# Fitting a nanobody to an acidic patch on an MmcQ/YjbR protein

A glutamate projected from one helix of the target, an MmcQ/YjbR family DNA-binding protein from Agromyces, and the starting nanobody surrounded it with hydrogen bonds from serine, threonine and tyrosine.

Target: MAVIDDVQALGAELERSYHATVRGRLKFRVGQMVYVAFSLDQRVMGFAFPKEERAALVAGNPRKFQMPSDSDLRFNWVHADLVALEPAEARELVVDAWRMVVPAKISRAYDLAHPAGPQ

Starting nanobody: EVQLLESGGGEVQPGGSLRLSCAASGFTLSDYMNSWYRQAPGKQREWVSTIIFSGRTYYAESVKGRFTISRDNAKNTLYLQMSSLRAEDTAVYYCAAYKAGGDLDNLISYWGQGTLVTVKP

Structure prediction before any mutation:
């Protein structure tokens, strides 16, 4: 089961990525885009995900994922319960959200440096 | 030129198996989140399965245990292995690839033309 410590370093280590704290909530940003955010109690991780697929993802995996709040439904965004994720799964979702907000040349450079690649 | 090209559809008896392929050209599939969708006549398109950038897979409840998504990065090809097929699996199957162009509000998606799967009654 994952905790924020499993992913917190990625938010500063990924290229162009940095931590921000807004009203007590940790966020990972690239430029002005927030691609990961945590609840105040740090148990829920919001992350960038195609909005066209999230309702089905949640319906098929309701222990892990939740719909975002009504005000966030217009964004490419979904919520996960960190404790329902494996640490490696949580890290993969963070990196994937980051890939959505950087140019392909940046994400490809990351992949070359981390050759454990997708299957 | 960017293309996704599905193949492998056809007619099959209930309980049968098929493997769908989606060959990508003009871009690298593993730089994208890749998905299968399907659309039955007179119905809305529904999500079937996603493989995220890292290779982790997720499935719609209706296909769990019967369908397997996979990706061969060397062949730049996405697959859907279908087994225990049922009449309700009859649909046109589409592959899709998603990325953000550096802006979460403007996802870039590529879609194939589709391949028909018919499960005979």
């Amino acid at each position: 089961m994952a905790v924020i410590d499993d992913v917190q370093a990625l938010g500063a280590e990924l290229e162009r990525s940095y931590h921000a704290t807004v009203r007590g909530r940790l966020k990972f940003r690239v430029g002005q885009m927030v691609y990961v955010a945590f609840s105040l109690d740090q148990r829920v991780m919001g992350f960038a995900f195609p909005k066209e697929e999230r309702a089905a993802l949640v319906a098929g995996n309701p222990r892990k994922f939740q719909m975002p709040s009504d005000s966030d439904l217009r964004f490419n965004w979904v919520h996960a319960d960190l404790v329902a994720l494996e640490p490696a799964e949580a890290r993969e979702l963070v990196v994937d959200a980051w890939r959505m907000v950087v140019p392909a040349k940046i994400s490809r450079a990351y992949d070359l440096a981390h050759p454990a690649g997708p299957q | 030129e960017v293309q996704l090209l599905e193949s492998g559809g056809g007619e099959v008896q209930p309980g049968g198996s098929l493997r769908l392929s989606c060959a990508a050209s003009g871009f690298t599939l593993s730089d994208y989140m890749n998905s299968w969708y399907r659309q039955a006549p007179g119905k809305q398109r529904e999500w079937v399965s996603t493989i995220i950038f890292s290779g982790r897979t997720y499935y719609a409840e209706s296909v769990k245990g019967r369908f397997t998504i996979s990706r061969d990065n060397a062949k730049n090809t996405l697959y859907l292995q279908m087994s225990s097929l049922r009449a309700e699996d009859t649909a046109v199957y589409y592959c899709a690839a998603y990325k953000a162009g550096g802006d979460l509000d403007n996802l870039i998606s590529y879609w194939g033309q589709g391949t028909l799967v018919t499960v005979k009654p």

That glutamate was target Glu53. Numbering runs sequentially along each chain, without an antibody scheme. All structures and outcomes here came from computation, and none was measured. Each candidate was built from the current lead, the best design so far, and compared with it.

## The acidic helices and their neighbors

The first replacement was Tyr58Trp in the binder's CDR2 loop, where tyrosine lay against target Leu57 and Phe65 and hydrogen-bonded to Glu89. Against the starting design, it lost heavily on predicted affinity. No reliable pose emerged, though tryptophan's bulk and missing hydroxyl were plausible causes.

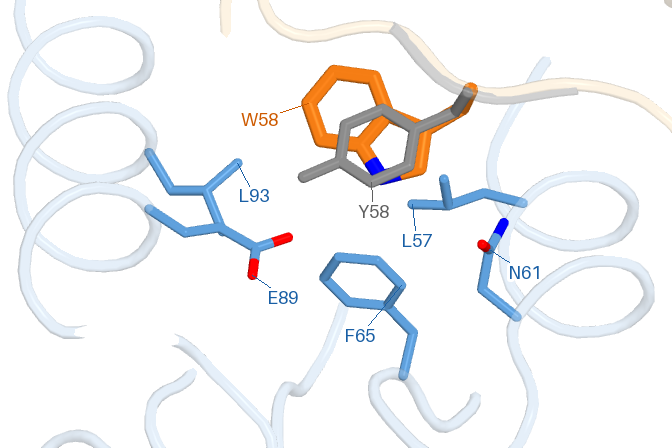
Tyr58Trp overlaid on the earlier pose, with the old side chain gray, the new one orange, and target residues including Leu57, Phe65 and Glu89 blue. Here and below, any dashes link polar atoms that lie close in one sampled model; the text counts only contacts that most of the models share.

Tyr98Lys changed a CDR3 residue that rested on target Pro50 and Glu53. With this replacement, the nanobody was predicted to bind far more strongly, and it became the current lead. Lysine kept the Pro50 contact and formed a salt bridge with target Glu52, suggesting that positive charge suited this acidic stretch.

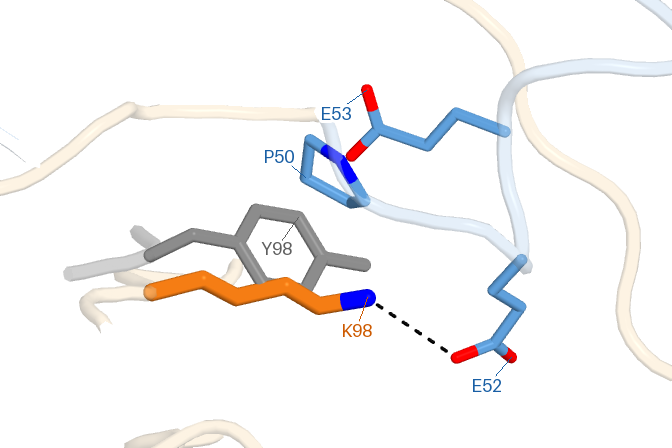
Tyr98Lys beside target Pro50, Glu52 and Glu53.

The next candidate combined Gly55Arg in CDR2 with Ala100Tyr in CDR3. Glycine had grazed target Pro118, while alanine touched target Val101 and shared a backbone hydrogen bond with Met100. The pair was classed as strongly affinity-reducing in the predictions. Arginine found no steady partner, and tyrosine met target Asn76 and Met100 without the backbone bond. Either replacement could have been responsible.

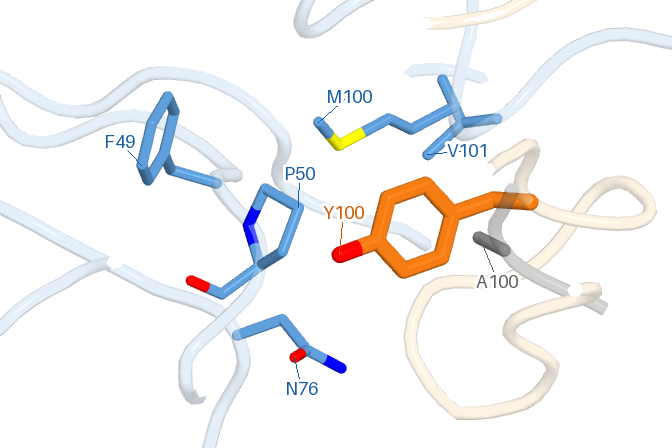
Ala100Tyr beside target Asn76, Met100 and Val101.

## CDR2 along the Glu89 to Asp96 helix

Arg56Ser replaced a binder arginine that leaned on target Glu89 and formed a salt bridge with Glu92. Carrying it, the nanobody was predicted to be a much weaker binder than the current lead. Serine hydrogen-bonded to Glu92, but the charge pairing disappeared, as did binder Tyr58's bond to Glu89. Both losses probably mattered.

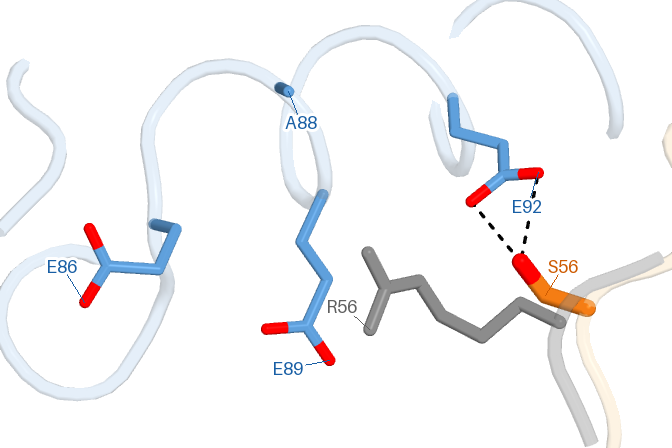
Arg56Ser beside target Glu89 and Glu92.

Arg56Lys put a different positive side chain by the same glutamates. In this binder, it sharply reduced predicted binding. Lysine paired with target Glu89 instead of Glu92 and sat near the like charge of target Lys64. Charge alone apparently could not substitute for arginine's reach and broad hydrogen-bonding tip.

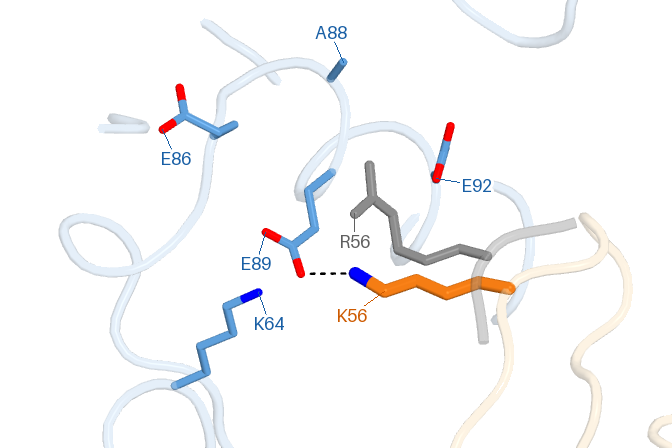
Arg56Lys among target Lys64, Glu89 and Glu92.

Ile52Leu in CDR2 came with Asp105Ser in CDR3. Isoleucine had touched target Glu92 and Asp96, while aspartate met target Phe75 and made a backbone hydrogen bond to Asn76. This variant was expected to bind more strongly, and both replacements were carried forward. Leucine kept the same partners, serine only skimmed the target, and binder Arg56 settled against Glu92. Shedding negative charge near an acidic target may have helped, but neither replacement was tested alone.

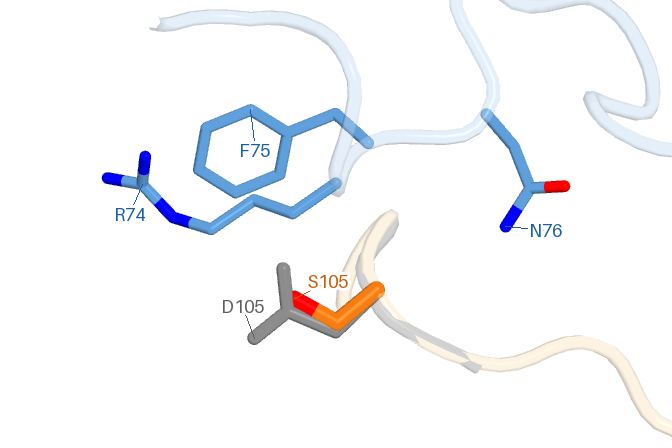
Asp105Ser beside target Arg74, Phe75 and Asn76.

## From Phe49 across to Glu92

Thr50Arg replaced the CDR2 threonine that hydrogen-bonded to target Glu53. The candidate won on predicted affinity and became the current lead. Arginine reached target Phe49 and formed a salt bridge with Asp96, so its length, its charge or both could have contributed.

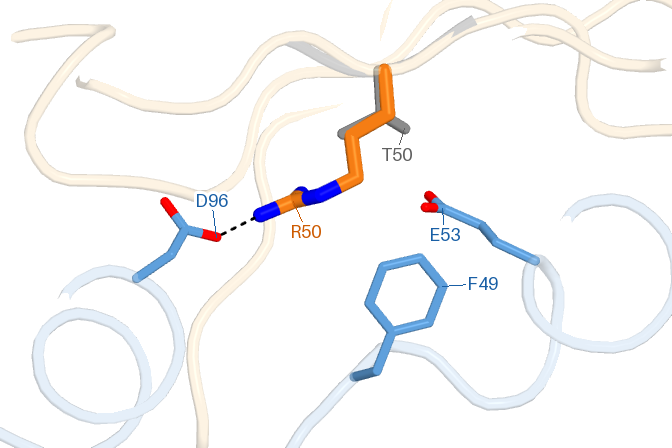
Thr50Arg among target Phe49, Glu53 and Asp96.

Arg50Leu then exchanged that arginine, alongside Ser30Asn in CDR1, where the backbone hydrogen-bonded to target Arg99. So edited, the nanobody was predicted to bind about as strongly, and the lead stood. Asparagine preserved the backbone bond, and leucine touched target Phe49 without a salt bridge, hinting that covering the aromatic ring mattered more than charge.

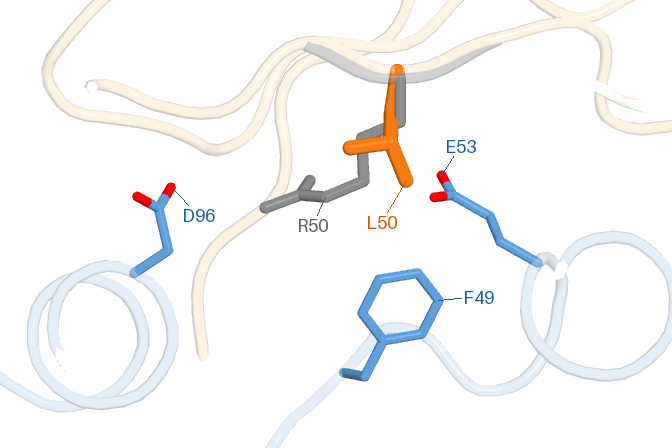
Arg50Leu among target Phe49, Glu53 and Asp96.

Arg50Trp put an aromatic side chain where arginine had met target Phe49 and Asp96. Its computed effect was roughly affinity-neutral, and it was not kept. Tryptophan lay against target Phe49, Leu57 and Leu93, and this hydrophobic contact may have offset the missing salt bridge.

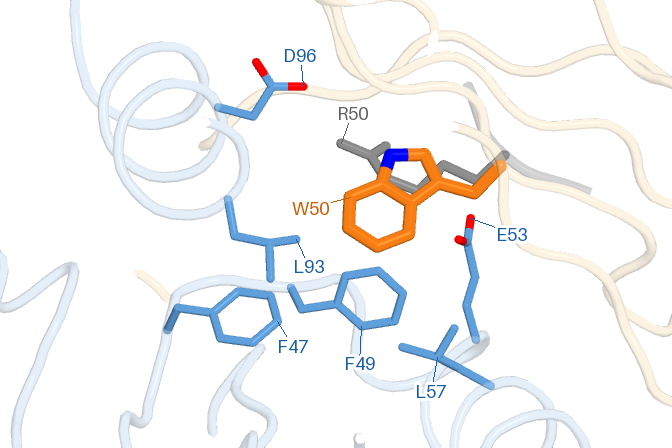
Arg50Trp among target Phe49, Leu57 and Leu93.

Arg56Ser returned on the updated lead, whose arginine still touched target Glu89 and paired with Glu92. Carrying serine, the nanobody was modelled as a weaker binder. A hydrogen bond to Glu92 again seemed a poor exchange for the salt bridge.

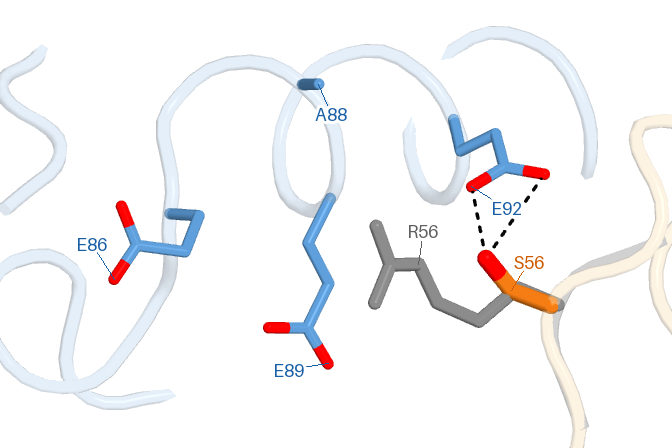
Arg56Ser near target Glu86, Ala88, Glu89 and Glu92.

## CDR3 around Asn76 and Met100

Ala100Leu enlarged a binder residue that touched target Met100 and Val101 and bonded to the Met100 backbone. It left predicted binding essentially unaltered, so alanine stayed. Leucine preserved these interactions and reached target Met33 and Asn76, but neighboring CDR3 residues lost contacts, perhaps cancelling the gain.

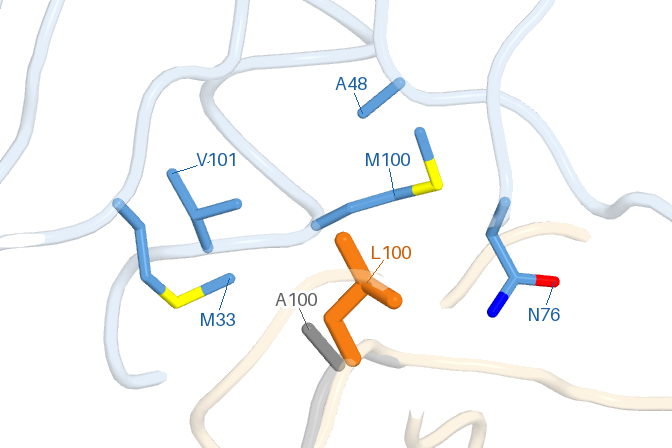
Ala100Leu among target Met33, Asn76, Met100 and Val101.

Arg56Ser and Ala100Leu were then combined, changing the binder's partners for target Glu89 and Glu92 and for Met100 and Val101. This variant was expected to bind far less strongly. Serine hydrogen-bonded to Glu92, and leucine held the backbone bond but missed Val101. Given the single replacements, losing arginine was probably the main cost.

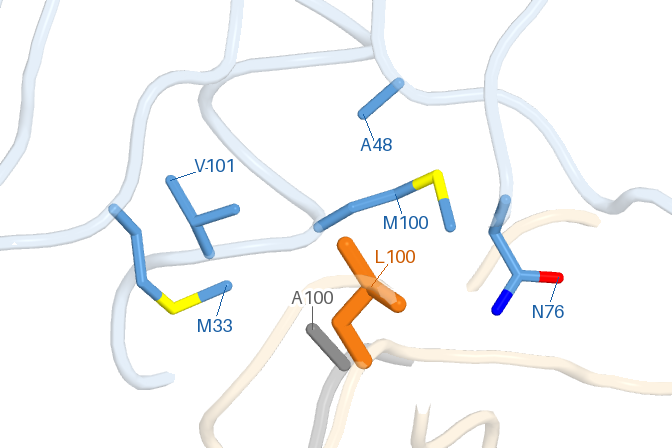
Ala100Leu in the paired candidate, with target Met33, Asn76 and Met100.

Asp103Val altered a CDR3 residue that only brushed target Met33. It roughly tied with the current lead on predicted affinity and was set aside. Valine made equally faint contact, suggesting that this position contributed little.

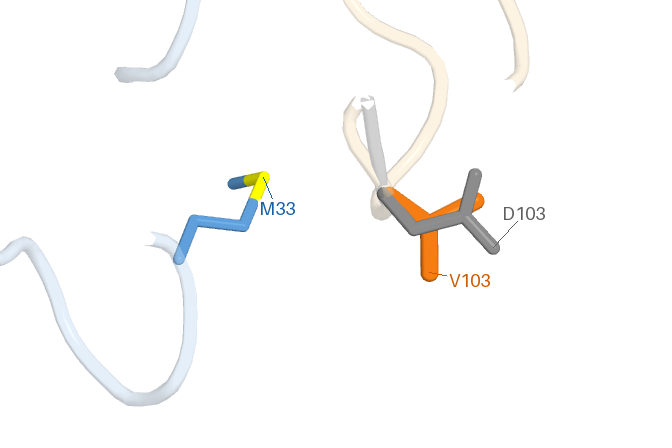
Asp103Val near target Met33.

Lys99Arg and Leu104Gly came together in CDR3. Lysine had hydrogen-bonded to the backbone of target Arg99 and Val102, while leucine nestled against target Ala48 and Trp77 and made backbone bonds with Asn76. With both replaced, the nanobody was predicted to bind less strongly. Arginine kept lysine's bonds and added others to target Pro103 and Ser107, whereas glycine lost leucine's hold. That pointed to glycine, although no candidate isolated it.

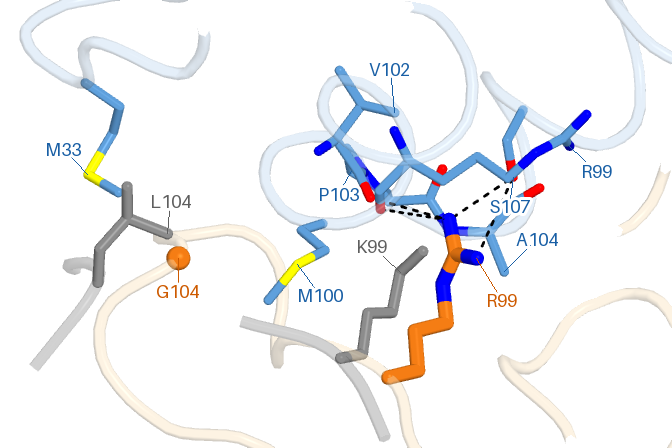
Lys99Arg and Leu104Gly with target Met33, Arg99, Val102, Pro103 and Ser107.

## The rim from Arg99 to Asp111

Asp31Phe replaced a CDR1 aspartate that touched target Ala104 and paired with Arg108, but sat near negatively charged Asp111. The prediction was about affinity-neutral, leaving the lead unchanged. Phenylalanine spread over target Ala104, Ser107 and Arg108, where added contact and relief from repulsion may have balanced the lost salt bridge.

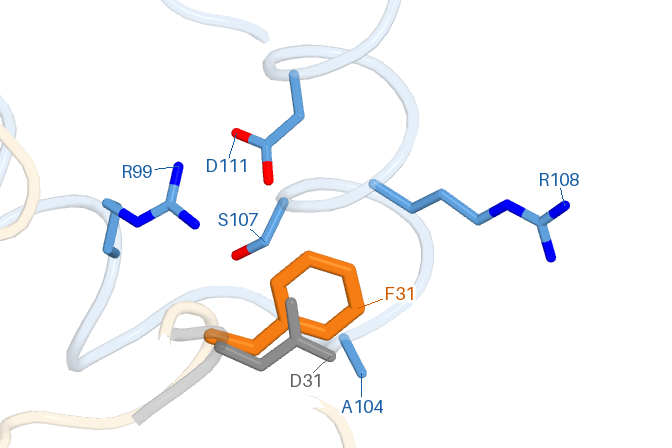
Asp31Phe beside target Ala104, Ser107, Arg108 and Asp111.

Phe53Asn and Ser54Thr changed neighbors in CDR2. Phenylalanine had rested on target Arg99 and Asp111 with a backbone bond to Asp96, and serine had hydrogen-bonded to target Glu92. Carrying both, the nanobody was little different in predicted affinity, and neither was kept. Asparagine still touched Arg99 and gained a hydrogen bond to Asp111, possibly a fair trade, while threonine mirrored serine.

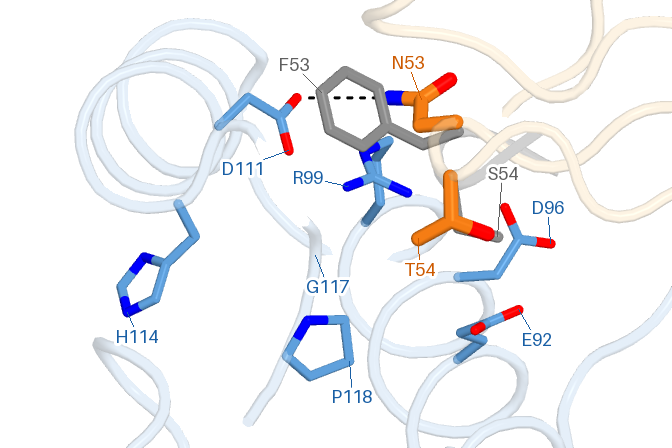
Phe53Asn and Ser54Thr with target Glu92, Asp96, Arg99 and Asp111.

Lys99Leu replaced the CDR3 lysine that bonded to the backbone of target Arg99 and Val102 and lay along Met100 and Pro103. In this binder, it reduced predicted binding. Leucine hardly reached Arg99, probably because it lacked both the length and the amino group to engage those backbone carbonyls.

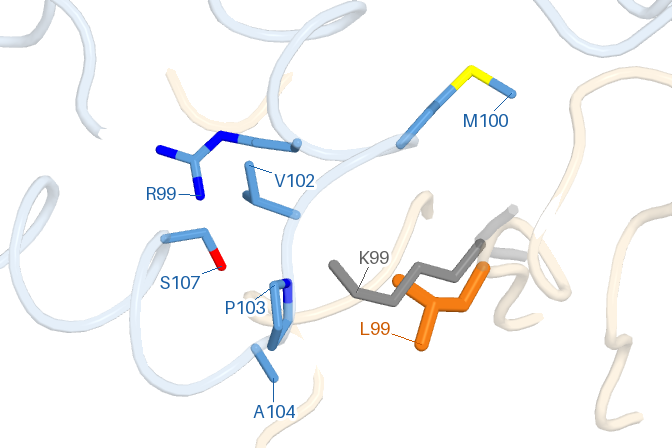
Lys99Leu near target Arg99, Met100, Val102 and Pro103.

## The whole interface

The best design carried Thr50Arg, Ile52Leu, Tyr98Lys and Asp105Ser, and its predicted binding was far better than that of the start.

Its sequence: EVQLLESGGGEVQPGGSLRLSCAASGFTLSDYMNSWYRQAPGKQREWVSRILFSGRTYYAESVKGRFTISRDNAKNTLYLQMSSLRAEDTAVYYCAAKKAGGDLSNLISYWGQGTLVTVKP

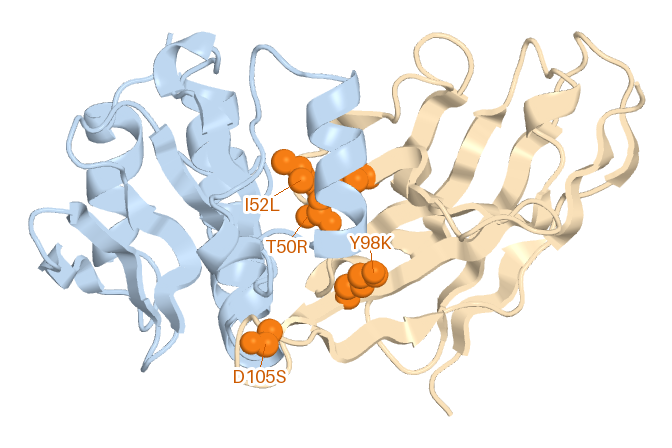
The final complex, with the target pale blue, the binder pale orange and side chains that differ from the start as orange spheres.

The predictions favored a binder that met the target's glutamates with well-placed positive charges: Lys98 for target Glu52, and specifically Arg56 for target Glu92. At binder position 50 they favored a side chain able to reach target Phe49, whether arginine, leucine or tryptophan. Binder Tyr58 supplied both a ring and a hydroxyl, while Ser35 and Tyr37, never varied, held target Glu53.

In CDR3, the predictions favored a long hydrogen-bond donor at 99, alanine or leucine with an intact backbone bond at 100, and probably a hydrophobic side chain at 104. Binder positions 30, 31, 53, 54 and 103 tolerated the replacements tried. The choices to avoid were serine or lysine at 56, tryptophan at 58, leucine at 99, and the pairings of Gly55Arg with Ala100Tyr and Lys99Arg with Leu104Gly.